# Substitutions in a nanobody designed against ZapA

The target is the bacterial cell division protein ZapA.

Target sequence: MKHISYSFSDSDIEVILFTLTVFPSLELEETEAQAAINLQCCRSAGEKLIKRRTDIAPNEFRVIYASLHAAQLINQGELETDTETKKKCTGYLFTINKLVSIFDKQMS

Starting nanobody, numbered sequentially: QVQLVESGGGLVQAGGSLRLSCAASGFTVSSYVMRWYRQAPGKEREWVAAINGNGGFIYYADSVKGRFTISRDNAKNTVYLQMNSLKPEDTAVYYCNVGIPESDSSLEHYWGQGTQVTVSA

Predicted complex (target, then binder):
Amino acid sequence: MKHISYSFSDSDIEVILFTLTVFPSLELEETEAQAAINLQCCRSAGEKLIKRRTDIAPNEFRVIYASLHAAQLINQGELETDTETKKKCTGYLFTINKLVSIFDKQMS
Amino acid sequence: QVQLVESGGGLVQAGGSLRLSCAASGFTVSSYVMRWYRQAPGKEREWVAAINGNGGFIYYADSVKGRFTISRDNAKNTVYLQMNSLKPEDTAVYYCNVGIPESDSSLEHYWGQGTQVTVSA
């Protein structure tokens, strides 16, 4: 299984934790079943990150990556969201871009 | 300008309950991850619970799951920790915490003064 080797800083973790709450709110999934699976993965990934665990599962990495990419699209004006969320995404712009780049390299 | 003020600590017998409050100012509690930590004498500060987002993402340390409940009241800009079935090992100073960006890639953590919880056998 693919395991990301990057060591997340406190700042990285805070940004990821934020994006994990944004992704489910965008309701991008085609089915209720897939949305429920992704939400559970976001919650599980968040728990591991808060506890500083390194045993992130492949499905958890997938939702972290998707969440960061969705936040990047929000910053680019490609996805709609509420004003408070957009402001926060903009505040994390460089960290979001850095982390997406790291995931692009590790998942390619 | 960012301030966190904990209250609600005290002395309680094992099996008892307390509700801690963290009154926040200078930021909106629903916009950031709010955390409770605790520190017993001679020990490192230990994470206890977190609430993230609009009330959807709540996490607990294994040692407090099922006994403690984190919540918040957005109208009062206040985070709570309801502590039930207290044990002597829960004795500590409890701290409220928030991480707020100072710049794009920099995160500043703010702490309250703490509130003492003492659980007697």

All structures and outcomes here are computed predictions, and none is measured.

## 1. Val33Pro/Tyr59Asp/Asp104Asn

In the nanobody, Val33 touches ZapA's Leu17, Tyr59 lies along its Arg43–Ile50 stretch, and Asp104 hydrogen-bonds to its Phe94 and Thr95. What does Val33Pro/Tyr59Asp/Asp104Asn do?

The variant is predicted to be strongly deleterious, with no reliable placement on ZapA. Trading a broad aromatic ring for an acid near the target's Glu47 may contribute.

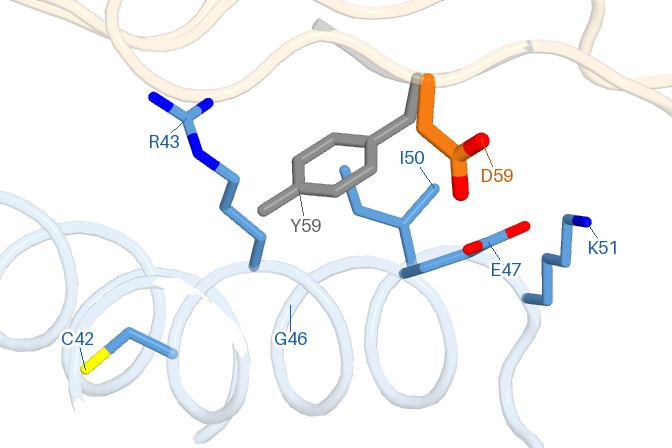
Tyr59Asp overlaid on the parent pose near ZapA's Arg43, Glu47 and Ile50, with the old side chain gray, the new orange and target residues blue. Each close-up shows one of several predicted models, with close polar atoms joined by dashes; the text follows the consensus of the predictions, so the two can differ.

## 2. Asn52Leu/Ser106Asn/His109Lys

How does Asn52Leu/Ser106Asn/His109Lys fare, given that only Asn52 has a steady contact, a hydrogen bond to ZapA's Leu17 backbone?

It is predicted to be beneficial and becomes the parent sequence. Leu52 rests against ZapA's Leu17 and Thr21, Asn106 grazes its Ser11, and Lys109 forms a salt bridge with its Asp10. Nonpolar packing and charge pairing plausibly outweigh the loss of Asp104's hydrogen bond to the target's Thr95.

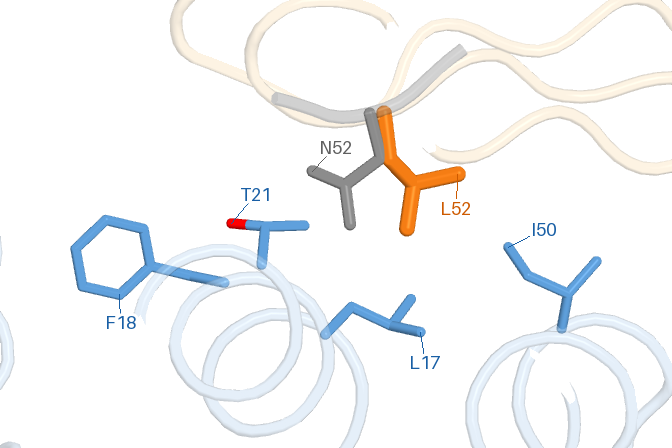
Asn52Leu beside ZapA's Leu17 and Thr21.

## 3. Pro101Ala/Lys109Tyr

Pro101 meets ZapA's Glu14, Val15 and Tyr92, while Lys109 pairs with its Asp10. What follows from Pro101Ala/Lys109Tyr?

The prediction is deleterious, so the parent sequence stays. Ala101 touches only the target's Tyr92, and Tyr109 merely brushes its Asp10, Glu14 and Arg52. The missing salt bridge is a likely cost.

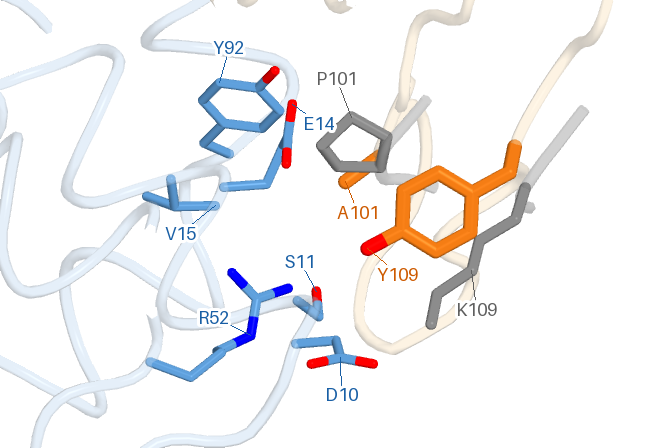
Pro101Ala/Lys109Tyr with ZapA's Asp10, Glu14 and Tyr92.

## 4. Asn54Gly/Gly55Asp

What happens with Asn54Gly/Gly55Asp, at two CDR2 positions without steady target contacts?

This pair is predicted to be beneficial and is carried forward. Neither new residue gains a steady contact, and the nanobody's Lys109 now approaches ZapA's like-charged Arg52. The contacts do not explain the gain, though moving the flexible glycine might suit the loop's turn.

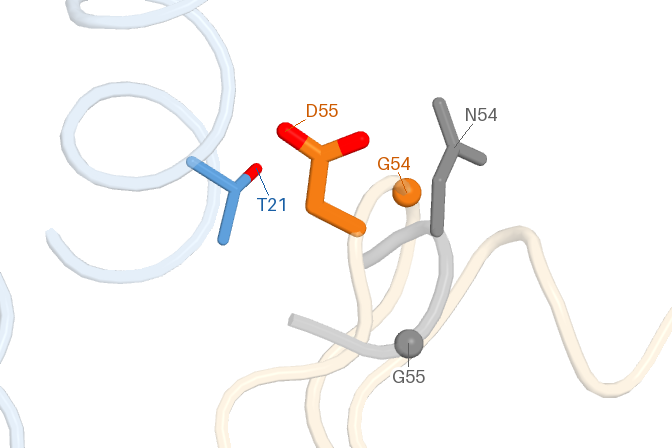
Asn54Gly/Gly55Asp near ZapA's Thr21.

## 5. Ser31Gln/Asn106Tyr/Leu107Glu

Ser31's backbone hydrogen-bonds to ZapA's Lys88, Asn106 grazes its Ser11, and Leu107 covers its Asp10, Ser11 and Glu14. How does Ser31Gln/Asn106Tyr/Leu107Glu compare?

Predicted to be strongly deleterious, it is dropped. No dependable complex emerges, possibly because Glu107 would bring negative charge against two target acids.

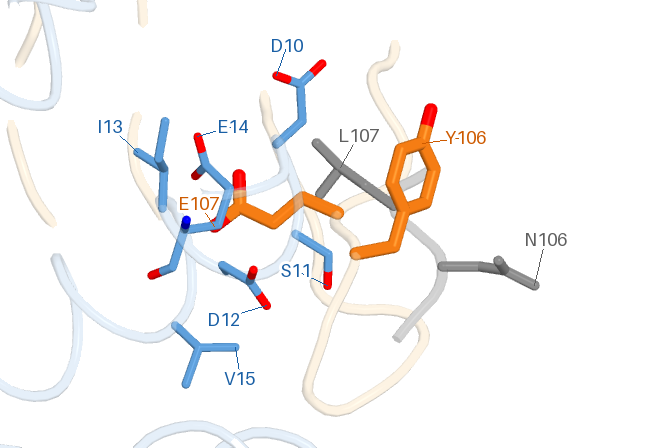
Asn106Tyr/Leu107Glu overlaid on the parent pose near ZapA's Asp10, Ser11 and Glu14.

## 6. Asp55Phe/Asn106His/Leu107Ile

Asp55 has no steady partner, while Asn106 and Leu107 sit around ZapA's Ser11. What comes of Asp55Phe/Asn106His/Leu107Ile?

These substitutions are predicted to be strongly deleterious and are discarded. The nanobody's placement becomes uncertain. Isoleucine branches closer to the backbone than leucine and may fit differently, but either accompanying substitution could be responsible.

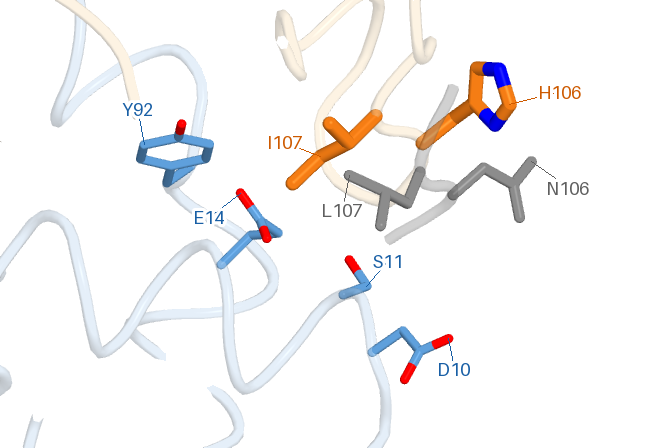
Asn106His/Leu107Ile beside ZapA's Asp10, Ser11 and Glu14.

## 7. Val33Thr/Gly99Ala

What does Val33Thr/Gly99Ala do where CDR1's Val33 leans on ZapA's Leu17 and CDR3's Gly99 just reaches its Glu14?

The variant is predicted to be beneficial and becomes the parent sequence. Thr33 lightly touches the target's Glu14, Leu17 and Ile50, while Ala99 settles against that same Glu14. Alanine's methyl group may fill a small gap, although neither substitution is tried alone.

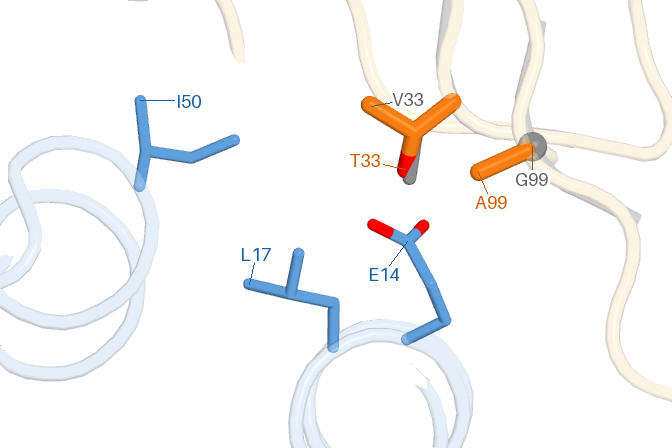
Val33Thr/Gly99Ala with ZapA's Glu14, Leu17 and Ile50.

## 8. Tyr32Ile/Ala50Glu

The nanobody's Tyr32 skims ZapA's Lys88 and Tyr92, and its Ala50 sits against ZapA's Ile50. What is the effect of Tyr32Ile/Ala50Glu?

A strongly deleterious effect is predicted, and neither substitution is kept. No convincing binding arrangement appears, perhaps because a charged glutamate is costly to bury against isoleucine.

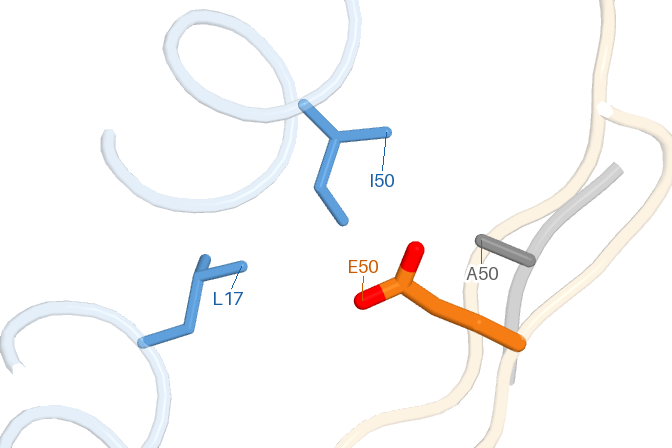
Ala50Glu near ZapA's Leu17 and Ile50.

## 9. Arg35Lys/Ser105Gly

Arg35 forms a salt bridge with ZapA's Glu14, while Ser105 touches its Phe94 and hydrogen-bonds to its Ser11 and Thr95. How does Arg35Lys/Ser105Gly fare?

It is predicted to be strongly deleterious and is set aside. The nanobody shifts, with Lys35 keeping the bridge but nearing ZapA's positive Arg52. Gly105 retains only its backbone bond to the target's Ser11. Repulsion and lost packing may both matter.

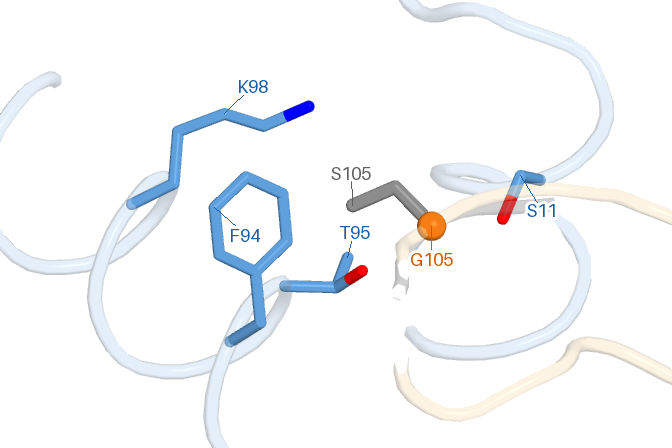
Ser105Gly with ZapA's Ser11, Phe94 and Thr95.

## 10. Phe57Ile/Ala99Glu

With Phe57 against ZapA's Arg43 and Ala99 against its Glu14, what does Phe57Ile/Ala99Glu bring?

The prediction is strongly deleterious, leaving the parent sequence unchanged. Ile57 still meets the target's Arg43. Glu99 gains a salt bridge to ZapA's Arg52 but lies near its Asp10 and Glu14, and the nanobody's Arg35 also approaches Arg52. These like charges may outweigh the new bridge, and the lost ring could also count.

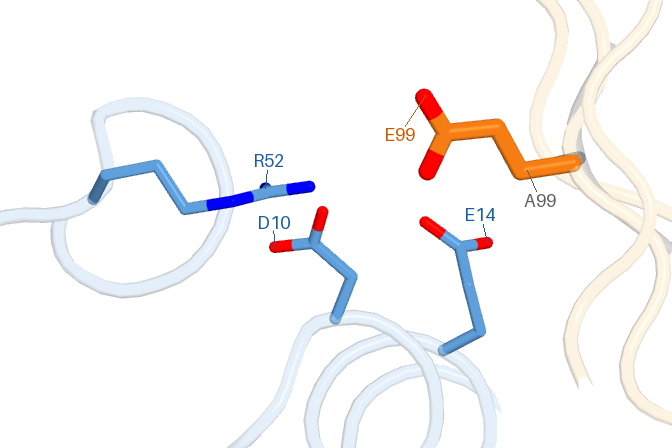
Ala99Glu among ZapA's Asp10, Glu14 and Arg52.

## 11. Tyr32Ser/Ala99Leu

What about Tyr32Ser/Ala99Leu, where Tyr32 brushes ZapA's Lys88 and Tyr92 and Ala99 abuts its Glu14?

This variant is predicted to be strongly deleterious and is not retained. It cannot be placed reliably. Leucine may overfill a space that suits alanine, or the tyrosine ring may support the nanobody's loops.

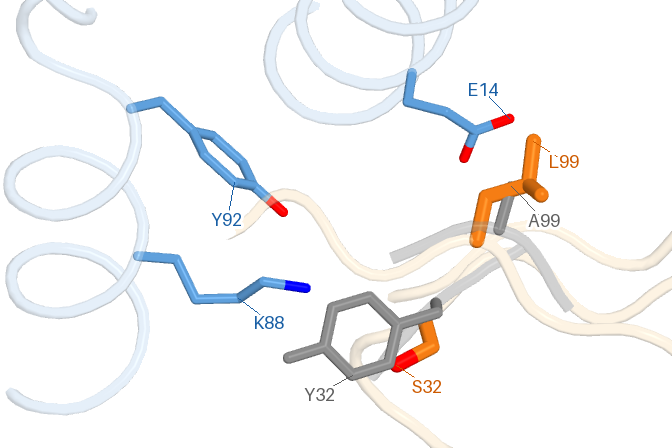
Tyr32Ser/Ala99Leu with ZapA's Glu14, Lys88 and Tyr92.

## 12. Ile100Pro/Ser105Pro/Leu107Glu

In CDR3, Ile100 lacks a steady contact, Ser105 links ZapA's Ser11, Phe94 and Thr95, and Leu107 covers its Asp10, Ser11 and Glu14. What does Ile100Pro/Ser105Pro/Leu107Glu do?

The combination is predicted to be strongly deleterious and is dropped, with no trustworthy complex modelled. Two prolines could distort the loop, and Glu107 would again face acids.

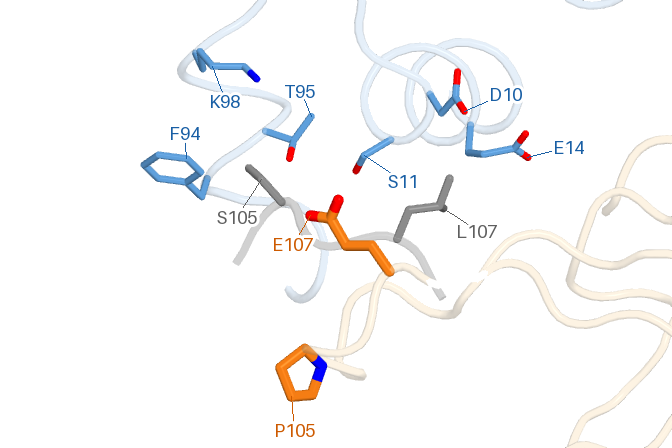
Ser105Pro/Leu107Glu overlaid on the parent pose near ZapA's Asp10, Glu14 and Phe94.

## 13. Phe57Ile/Asn106Ser

Phe57 lies against ZapA's Arg43, and Asn106 grazes its Ser11. How does Phe57Ile/Asn106Ser compare?

It is predicted to be strongly deleterious, so the parent sequence stands. Both contacts persist, but the nanobody's Tyr59 loses its packing against the target's Arg43. Since Ser106 simply restores the starting residue, suspicion falls on losing the ring at 57, which may help position Tyr59.

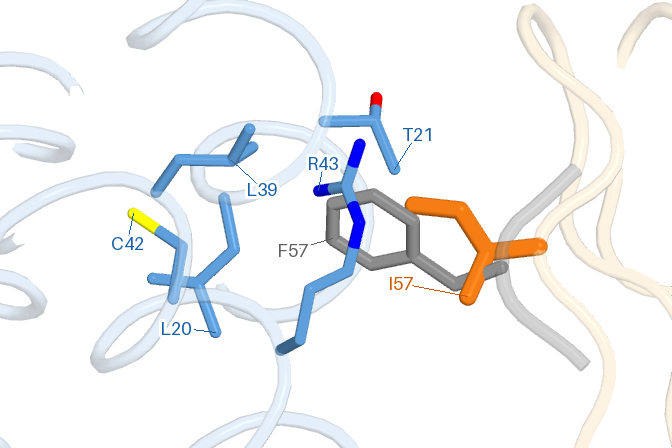
Phe57Ile near ZapA's Thr21, Leu39 and Arg43.

## 14. Pro101Ile/Ser103Asp/Leu107Pro

Pro101 and Leu107 both contact ZapA's Glu14 and its neighbors, while Ser103 skims its Gly91 and Phe94. What follows from Pro101Ile/Ser103Asp/Leu107Pro?

Predicted to be strongly deleterious, the set is discarded. Ile101 meets ZapA's Ser11, Glu14 and Tyr92, Asp103 brushes its Gly91, and Pro107 loses touch with its Glu14. The nanobody's Asp104 engages the target's Tyr92 and Phe94 while Ser105 loses its contacts, suggesting an unfavorable rearrangement of CDR3.

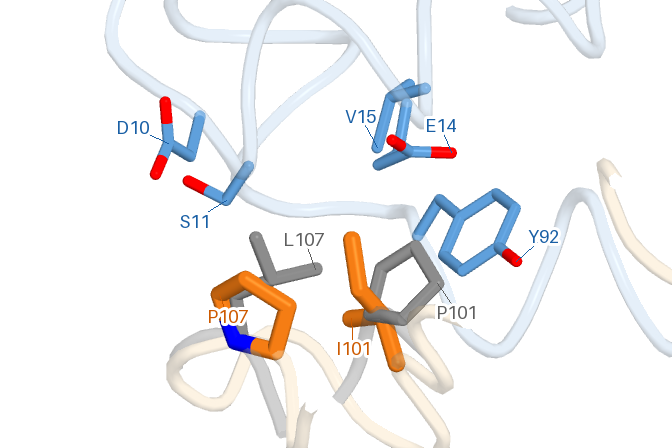
Pro101Ile/Leu107Pro with ZapA's Ser11, Glu14 and Tyr92.

## 15. Ser31Trp/Lys109Tyr

Ser31 bonds through its backbone to ZapA's Lys88, and Lys109 pairs with the target's Asp10. What does Ser31Trp/Lys109Tyr change?

The predicted effect is strongly deleterious, and the pair is not kept. Trp31 adds packing against ZapA's Lys88 and a hydrogen bond to its Glu84, but Tyr109 replaces the salt bridge with a hydrogen bond. Ser105 also slips off the target's Phe94, and Arg35 nears its Arg52. As in variant 3, losing the lysine's charge plausibly hurts.

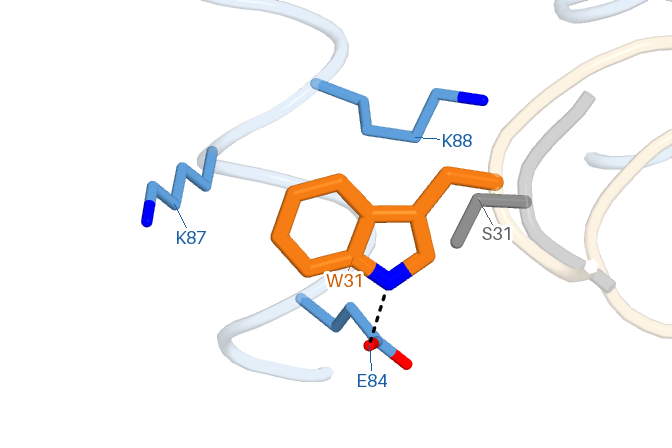
Ser31Trp beside ZapA's Glu84 and Lys88.

## 16. Leu52Met/Ser103Lys

How does Leu52Met/Ser103Lys fare, with Leu52 resting on ZapA's Leu17 and Thr21 and Ser103 just reaching its Gly91 and Phe94?

It is predicted to be strongly deleterious and is set aside. Flexible methionine might pack less snugly, or lysine might disturb CDR3, but no reliable complex emerges to distinguish them.

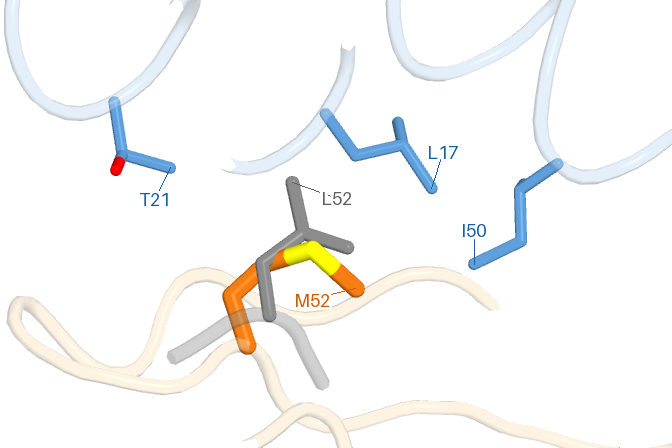
Leu52Met near ZapA's Leu17, Thr21 and Ile50.

## 17. Phe57Tyr/Pro101Leu

Phe57 contacts ZapA's Arg43, and Pro101 its Glu14, Val15 and Tyr92. What comes of Phe57Tyr/Pro101Leu?

The pair is predicted to be beneficial and is carried forward. Tyr57 keeps a ring against the target's Arg43, Leu101 touches only its Tyr92, and Ser105 loses the hydrogen bond to its Thr95. These contacts do not explain the improvement, though replacing proline may relax the loop.

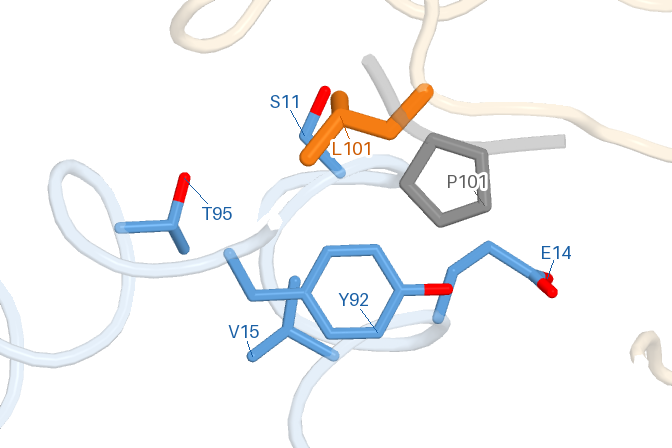
Pro101Leu with ZapA's Glu14, Val15 and Tyr92.

## What the predictions favor

Variant 17 is the best design, predicted to be far better than the start. It carries Val33Thr/Asn52Leu/Asn54Gly/Gly55Asp/Phe57Tyr/Gly99Ala/Pro101Leu/Ser106Asn/His109Lys.

Final sequence: QVQLVESGGGLVQAGGSLRLSCAASGFTVSSYTMRWYRQAPGKEREWVAAILGGDGYIYYADSVKGRFTISRDNAKNTVYLQMNSLKPEDTAVYYCNVAILESDSNLEKYWGQGTQVTVSA

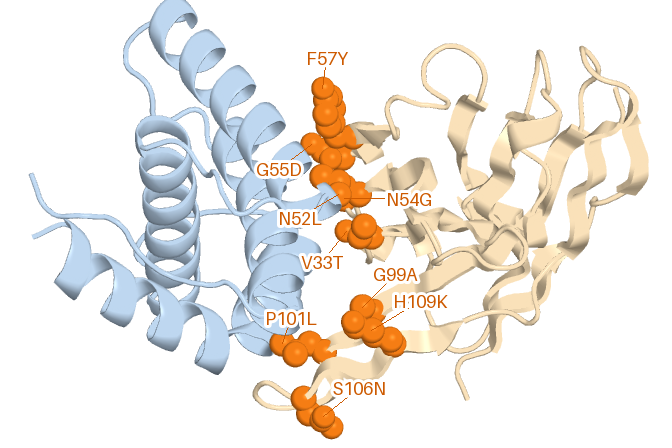
The final complex, with ZapA pale blue, the nanobody pale orange and side chains differing from the start as orange spheres.

Around CDR2, the predictions favor leucine at 52 against ZapA's Leu17 and Thr21, and aromatic rings at 47, 57 and 59 along its Arg43–Lys51 helix. In CDR3 they favor a small alanine at 99 and leucine at 107 against the target's Glu14, leucine or proline at 101 against its Tyr92, and serine at 105 between its Ser11 and Phe94. The nanobody's Arg35, Lys109 and Asp62 form modelled salt bridges with ZapA's Glu14, Asp10 and Lys51, respectively.

They disfavor variants with acids at nanobody positions 50, 59, 99 or 107, bulk at 99, isoleucine at 57, proline at 105 or 107, or tyrosine at 109. Because every variant combines substitutions, each single-position preference remains an inference.